Student: The target is the S4 RNA-binding domain of Staphylococcus aureus tyrosine--tRNA ligase. How does an antibody Fv match a site that mixes acidic and basic side chains with hydrophobic strands and exposed backbone?

The target sequence is TNIVEVLIETGISPSKRQAREDVNNGAIYINGERQQDVNYALAPEDKIDGEFTIIRRGKKKYFMVNYQ

The starting Fv is VH: EVQLVESGGGLVQPGGSLRLSCAASGFTFSLYSMNWVRQAPGKGLEWVGEINSKRRGGTTHYAESVKGRFTISRDDSKNSLYLQMNSLKTEDTAVYYCARLGSLLPPSFHEKLNEAPWGQGTTVTVSS VL: DIVMTQTPLSLSVTPGQPASISCKSSQSLLDPYGITFLNWVLQKPGQSPQRLIYEASYRSSGVPDRFSGSGSGTDFTLKISRVEAEDVGVYYCMQSYDLITFGQGTKLEIK

In silico complex, binder last:
Amino acid sequence: TNIVEVLIETGISPSKRQAREDVNNGAIYINGERQQDVNYALAPEDKIDGEFTIIRRGKKKYFMVNYQ
Amino acid sequence: EVQLVESGGGLVQPGGSLRLSCAASGFTFSLYSMNWVRQAPGKGLEWVGEINSKRRGGTTHYAESVKGRFTISRDDSKNSLYLQMNSLKTEDTAVYYCARLGSLLPPSFHEKLNEAPWGQGTTVTVSS
Amino acid sequence: DIVMTQTPLSLSVTPGQPASISCKSSQSLLDPYGITFLNWVLQKPGQSPQRLIYEASYRSSGVPDRFSGSGSGTDFTLKISRVEAEDVGVYYCMQSYDLITFGQGTKLEIK
Repeated sequence: TNIVEVLIETGISPSKRQAREDVNNGAIYINGERQQDVNYALAPEDKIDGEFTIIRRGKKKYFMVNYQ
Repeated sequence: EVQLVESGGGLVQPGGSLRLSCAASGFTFSLYSMNWVRQAPGKGLEWVGEINSKRRGGTTHYAESVKGRFTISRDDSKNSLYLQMNSLKTEDTAVYYCARLGSLLPPSFHEKLNEAPWGQGTTVTVSS
Repeated sequence: DIVMTQTPLSLSVTPGQPASISCKSSQSLLDPYGITFLNWVLQKPGQSPQRLIYEASYRSSGVPDRFSGSGSGTDFTLKISRVEAEDVGVYYCMQSYDLITFGQGTKLEIK
């Protein structure tokens, strides 16, 4: 799943334009590591303990993606 | 338990080469950027360089003092970080640490995701 | 390169008394999204460094609440409200805004 679509679905970014901008500007962190590739796709390796991925935008916005 | 263990230090002459290793355990090594930091005897900490995760392009950056002489690499299948040091100078004498620096996670979130581990260090002595 | 300047470089404190360490960066460590890329690291005698504070003011897990960090922009402070014997060591500020740079270190000793 593409990072831009994940940012929209989670509500971290309000639009695709803003999501791409946030990624390009270095505001987006996946499991604490900055991601700046707008074409990045979340992969099985992004699952902590096979259970979740944490996405952060700037100081205040976090979302835990839980997998079943 | 999250651990980083350095090895490969030793005594080497100026102009020589040495390869340091750092074995990681207790976390998903492939997800994280890794760093080398050194400390000369009686001196402070000096950043040596970093290597980003493969999913972030595996790019490297170096302090100006080591650029062109040191190469950082990683082998995610072995959970290992490496530092190849060439053209060594006496001023490279230091304890070398591997470390996970710069991770940004929510403050009260999962404890093991919010760790910033350092290894015990390995000593490199460059002397005639 | 971002230069990190610490003061004082050495500090001798009576147990139970407060201590304060200053760190100044050559440029702002605050990004447009509100994150401050300033960390405090402690190296106790004979030990590897360990992170105490990240994002200027958040304590790492297991760090006692007598340690507090403050500041933003270019001026940062680490405070220890009541120094204990176990707090001896060298304290470094470290920026991670653009690559990594450490301050010179502040050696804390017990009087």

Tutor: We can compare each mutant with the reference, meaning the best design so far. All structures and outcomes here are computed, so experiments might tell a different story. Numbering is sequential along each chain.

Student: What does VH S108G/H110R do in CDR-H3? Ser108 has no steady target contact, and His110 lies against target Phe52.

Tutor: Predicted affinity rises, and this becomes the reference. Gly108 makes no steady contact, Arg110 still meets Phe52, and VH Lys112 loses its salt bridge to target Asp49. These contacts don't explain the gain or assign it to either mutation.

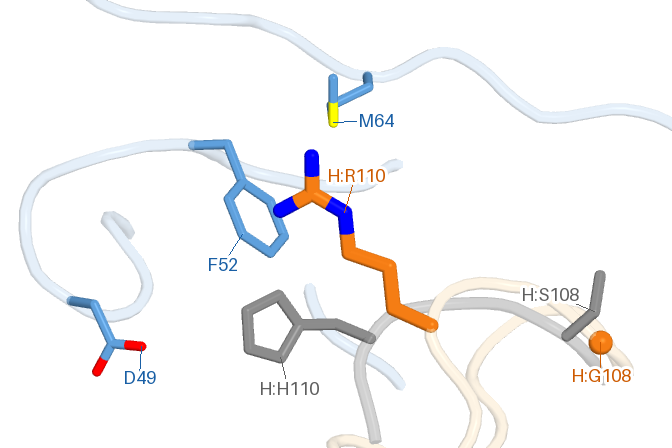
VH S108G/H110R with target Asp49, Phe52 and Met64, showing old side chains in gray, new ones in orange and target residues in blue. The close-ups each come from a single predicted structure, whose polar contacts are dashed; the text counts only contacts that most of the models share.

Student: And VL G34D in CDR-L1, where the glycine just grazes target Lys59?

Tutor: It is predicted to be neutral, so the reference stays. The aspartate rests against Lys59 but forms no salt bridge, despite their opposite charges.

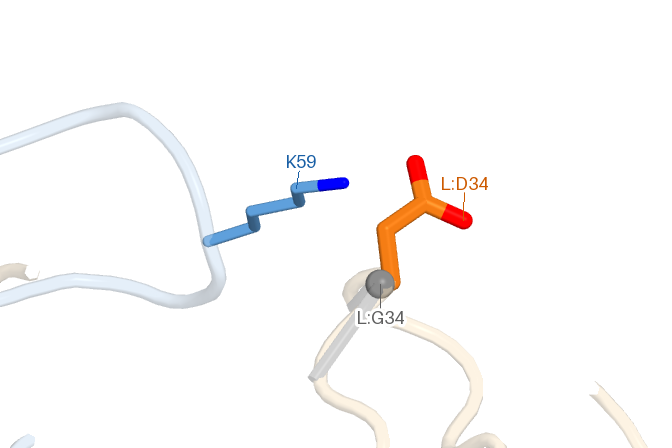
VL G34D beside target Lys59.

Student: What about VH R110H, restoring histidine where arginine meets target Phe52?

Tutor: That probably ranks lower. Histidine touches target Phe52 and Met64, but hydrogen bonds to target Glu33 and Ala41 disappear elsewhere. Since VH Gly108 remains, this tentatively suggests that Arg110 contributes to the earlier gain, and we keep it.

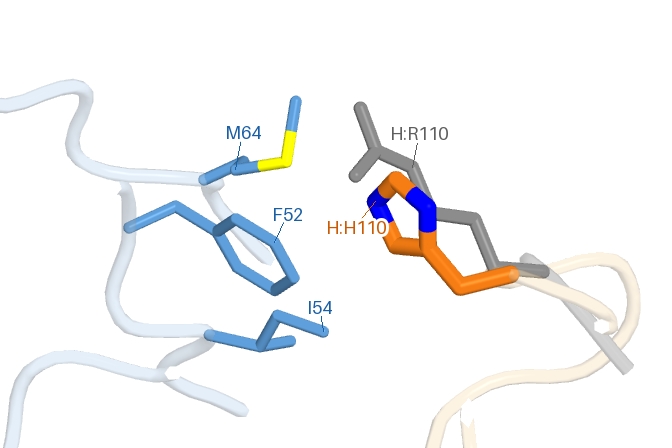
VH R110H with target Phe52, Ile54 and Met64.

Student: VH Pro107 only brushes target Arg56. How does P107D fare?

Tutor: The modelled interaction gets much weaker. Asp107 finds no steady partner, and VH Arg55 loses its salt bridge to target Asp46. Proline restricts the backbone, so its value may lie in shaping CDR-H3.

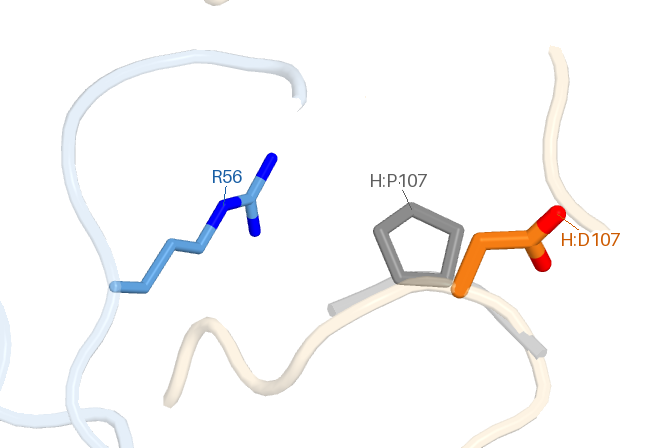
VH P107D near target Arg56.

Student: What happens with VH S53A/VL D98G, in CDR-H2 and CDR-L3? Neither original residue has a steady target contact.

Tutor: The ranking is essentially unchanged, and neither is carried forward. The replacements also lack steady contacts, though VH Ser103 gains a hydrogen bond to target Glu33.

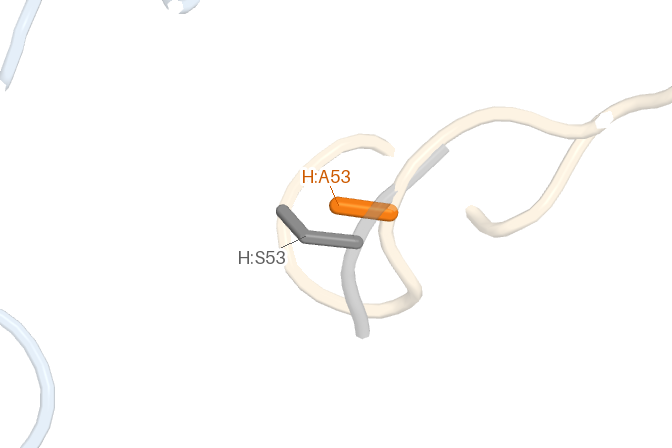
VH S53A, with no target residue close enough to draw.

Student: In CDR-H3, VH Pro106 sits against target Ile54, Arg56 and Tyr62. What about P106W?

Tutor: It is far inferior by the score, so proline stays. The mutant has no reliably predicted binding arrangement, leaving no new contacts to read. Tryptophan may be too bulky against these strand residues, or the loop may need proline's rigidity.

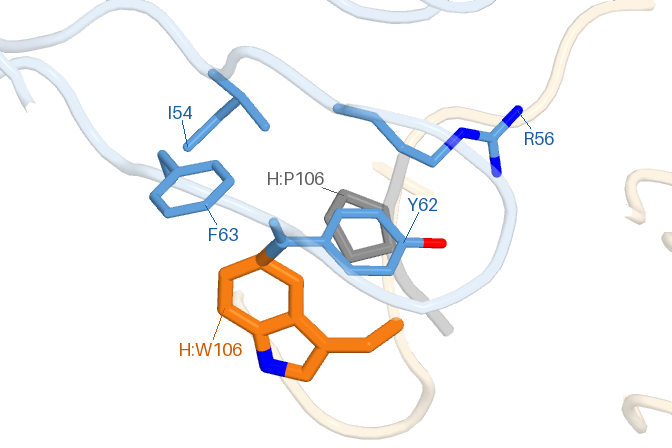
VH P106W with target Ile54, Arg56, Tyr62 and Phe63.

Student: VH Arg55 in CDR-H2 hydrogen-bonds to target Gln35, Tyr40 and Ala41, touches Glu45 and forms a salt bridge with Asp46. What does R55M do?

Tutor: It ranks higher and becomes the reference. Methionine keeps the backbone hydrogen bond to Gln35 and settles against target Ile30, Glu33 and Tyr40. Meanwhile VH Lys54 pairs with target Glu45, and VH Ser53 bonds to Glu33. A flexible nonpolar side chain may fit here while letting its neighbors take over the polar work.

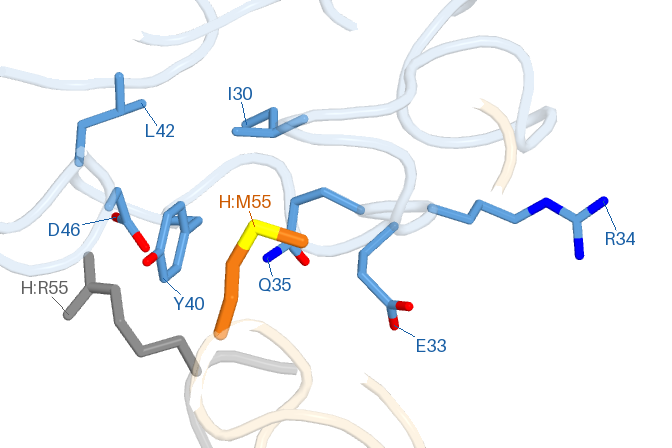
VH R55M among target Ile30, Glu33, Gln35, Tyr40 and Asp46.

Student: And VH L31M/L105F? Leu31 in CDR-H1 only skims the target, around Asn31 and Ile48 among others. Leu105 in CDR-H3 lies on target Asn31 and Gly32, with its backbone bonded to target Arg56.

Tutor: Predicted affinity rises slightly, and both mutations enter the reference. Met31 now nestles against target Asn31 and Ile48, while Phe105 keeps leucine's contacts and adds target Ile48 and Ile54. Fuller coverage of those isoleucines is a plausible reason, though neither mutation can be credited alone.

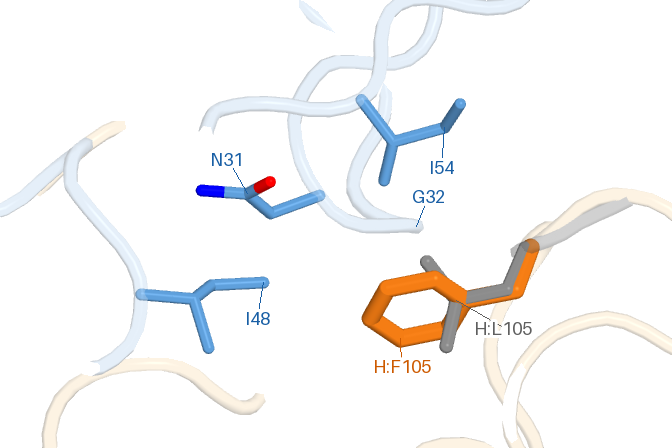
VH L105F with target Asn31, Gly32, Ile48 and Ile54.

Student: VH Ser53 now makes only a glancing contact with target Glu33. What does S53A do by itself?

Tutor: It is predicted to be beneficial and is carried forward. Ala53 has no steady target contact, so the interface offers no clear explanation. The earlier neutral result involves VL D98G and a different reference, and either difference could matter.

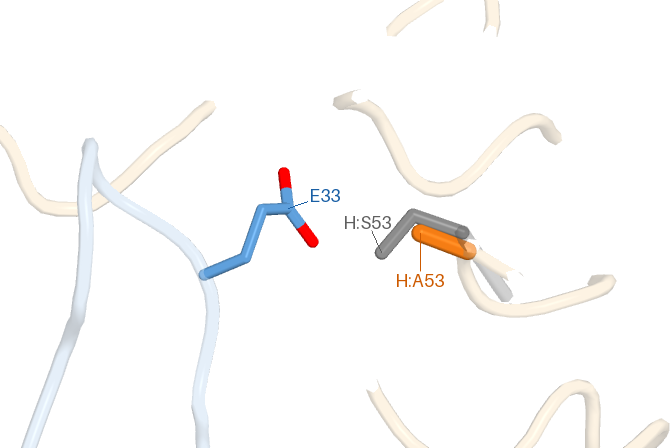
VH S53A near target Glu33.

Student: VH Leu104 in CDR-H3 leans on target Tyr29 and Gly32, and its backbone bonds to that of Gly32. How about L104N?

Tutor: Predicted affinity falls sharply. Asn104 merely grazes target Gly32 and Arg56, the backbone pairing is gone, and neighboring VH Phe105 loses its hydrogen bond too. Asparagine is similar in size but polar, which suggests that leucine's hydrophobic contact with Tyr29 helps seat this stretch of the loop.

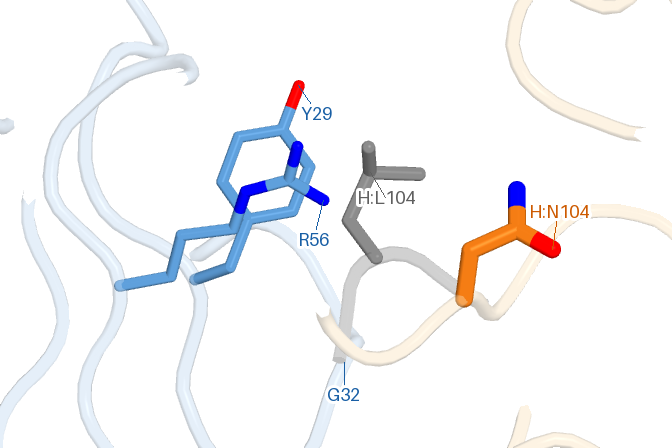
VH L104N with target Tyr29, Gly32 and Arg56.

Student: VL Tyr33 in CDR-L1 hydrogen-bonds to target Asp22 and Asn25, touches Ala27 and Arg57, and pairs backbones with Lys59. What happens with Y33L?

Tutor: The modelled interaction probably gets weaker, so tyrosine stays. Leucine retains the backbone pairing and meets target Arg57 and Gly58, but its side chain cannot hydrogen-bond to Asp22 or Asn25. Tyrosine's reach and hydroxyl group seem to suit that helix.

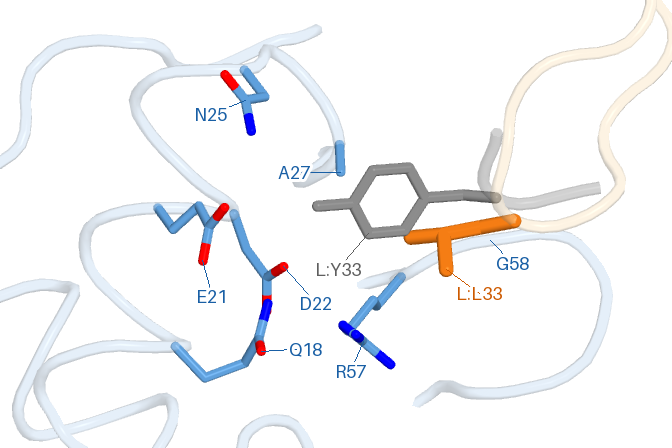
VL Y33L with target Asp22, Asn25, Ala27, Arg57 and Gly58.

Student: VH Ser103 in CDR-H3 touches target Gly32 and hydrogen-bonds to Glu33. What does S103A do?

Tutor: Predicted affinity is about the same, and the reference keeps serine. Alanine still touches Gly32 but gives up the hydrogen bond. That bond appears dispensable, perhaps because VH Ser33 also engages target Glu33.

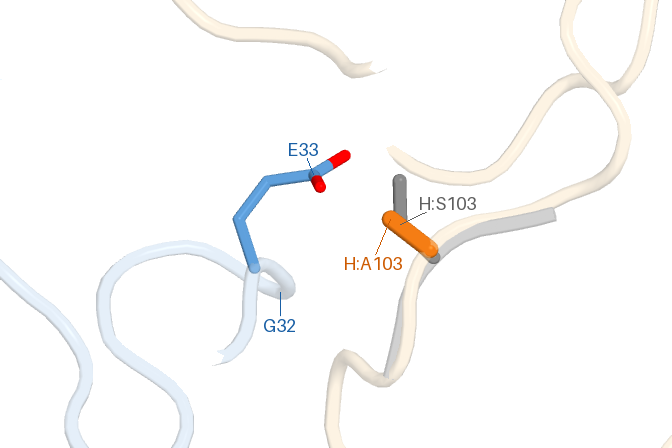
VH S103A beside target Gly32 and Glu33.

Student: What about VH R56Y in CDR-H2? This arginine forms a salt bridge with target Asp46, hydrogen-bonds to Tyr40 and the Ile30 backbone, and lies along Glu33 and Gln35.

Tutor: That mutant ranks far lower, and its placement on the target is too uncertain to describe. Tyrosine lacks arginine's positive charge and multiple hydrogen-bond donors, so it likely cannot serve the same set of partners.

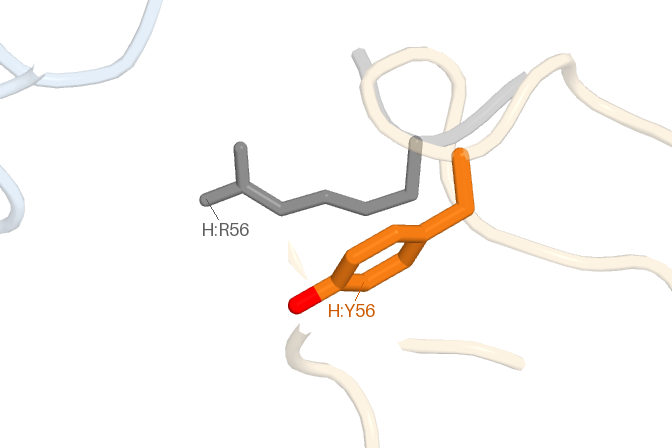
VH R56Y, with the old binder laid onto the new pose and no target residue close enough to draw.

Student: And VL G34Y/E55Y? Gly34 brushes target Lys59, while Glu55 in CDR-L2 has a salt bridge to target Arg56.

Tutor: The pair is predicted to be strongly deleterious, with no trustworthy model of the complex. Removing the acid rules out that salt bridge, and a large ring in place of glycine could distort CDR-L1. The two effects can't be separated here.

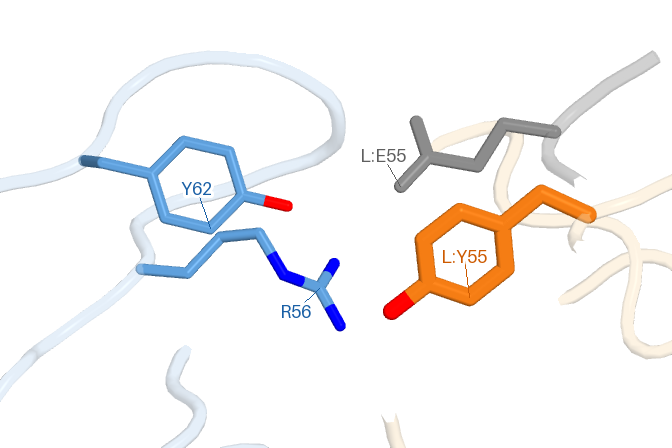
VL E55Y with target Arg56 and Tyr62.

Student: How does VH M55R/F105T compare? Met55 now touches target Glu45 and bonds through its backbone to Gln35. Phe105 covers target Asn31, Gly32, Ile48 and Ile54, with a backbone bond to target Arg56.

Tutor: It is inferior by the score. Arg55 still touches Glu45 and bonds to the target's Asn31 backbone, without regaining its old salt bridge. Thr105 scarcely reaches Ile54, and VH Ser33 loses its bonds to target Glu33. Lost hydrophobic coverage is a reasonable guess, but either mutation could contribute.

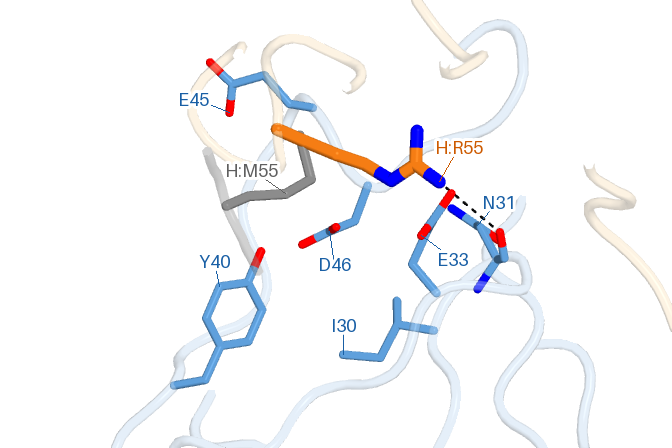
VH M55R with target Asn31, Glu33, Tyr40, Glu45 and Asp46.

Student: In the reference, VH Ser33 of CDR-H1 hydrogen-bonds to target Glu33 through both backbone and side chain. What about S33H?

Tutor: The modelled interaction gets far weaker, and no dependable pose emerges. A small hydroxyl side chain probably lets the glutamate approach the backbone closely, whereas a histidine ring may crowd it out.

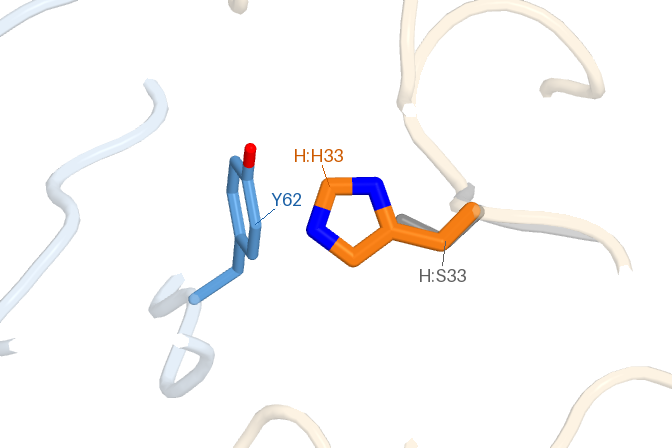
VH S33H and target Tyr62, with the old binder laid onto the new pose.

Student: What does VH P107Q/VL Y33E do? Pro107 lightly touches target Arg56 and Tyr62, and Tyr33 has its contacts with target Asp22, Asn25, Ala27, Arg57 and Lys59.

Tutor: Predicted affinity falls steeply, and the new contacts can't be assigned with confidence. Glutamate could be repelled by Asp22, and losing proline could loosen CDR-H3. Both ideas fit the earlier single mutants, but this pair isolates neither.

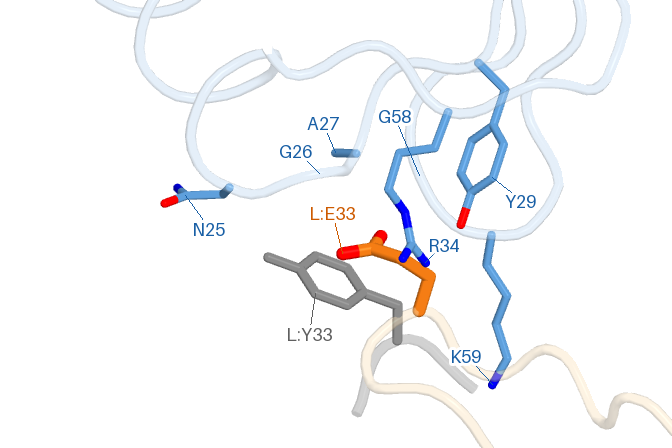
VL Y33E with target Asn25, Ala27, Tyr29 and Lys59, the old binder laid onto the new pose.

Student: Which design is best overall?

Tutor: The one carrying VH L31M/S53A/R55M/L105F/S108G/H110R, with VL unchanged. It ranks far higher than the start, and its interface is predicted with confidence.

Its sequence is VH: EVQLVESGGGLVQPGGSLRLSCAASGFTFSMYSMNWVRQAPGKGLEWVGEINAKMRGGTTHYAESVKGRFTISRDDSKNSLYLQMNSLKTEDTAVYYCARLGSLFPPGFREKLNEAPWGQGTTVTVSS VL: DIVMTQTPLSLSVTPGQPASISCKSSQSLLDPYGITFLNWVLQKPGQSPQRLIYEASYRSSGVPDRFSGSGSGTDFTLKISRVEAEDVGVYYCMQSYDLITFGQGTKLEIK

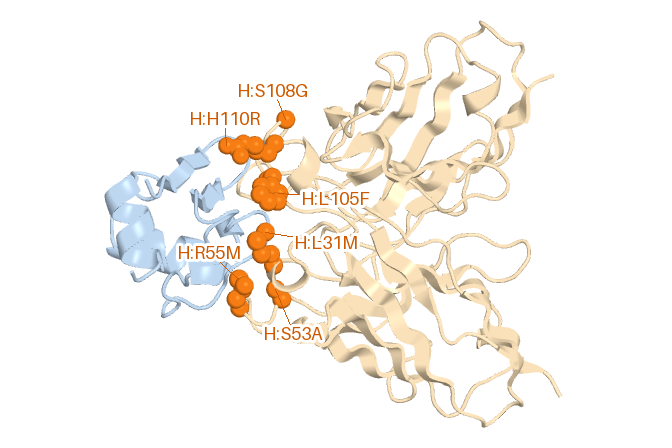
The final complex, with the target in pale blue, the binder in pale orange and side chains that differ from the start as orange spheres.

Student: So what does this target want from a binder?

Tutor: The predictions favor a hydrophobic CDR-H3 across the target's strands and nearby loops. VH Leu104 lies on target Tyr29, while VH Phe105, Pro106, Phe109 and Leu113 together cover target Ile48, Phe52, Ile54, Tyr62 and Met64. Backbone hydrogen bonds to target Gly32 and Arg56 accompany that packing. Alongside, the favored design has methionines at VH 31 and 55 and alanine at VH 53, and arginine is probably preferable to histidine at VH 110.

Around this core, they favor well-matched polar groups: a small VH Ser33 for target Glu33, a positive VH Arg56 for target Asp46, and probably VL Tyr33 for target Asp22 and Asn25. The acidic VL Glu55 opposite target Arg56 also looks worth keeping, though its evidence comes from a double mutant.

They argue against bulky rings at VH 33, 56 and 106, a polar replacement for VH Leu104, and giving up VH Pro107, however little it touches. Individual bonds are an imperfect guide, since predicted affinity holds without the VH Ser103 hydrogen bond and rises when VH Arg55 and its salt bridge give way to methionine.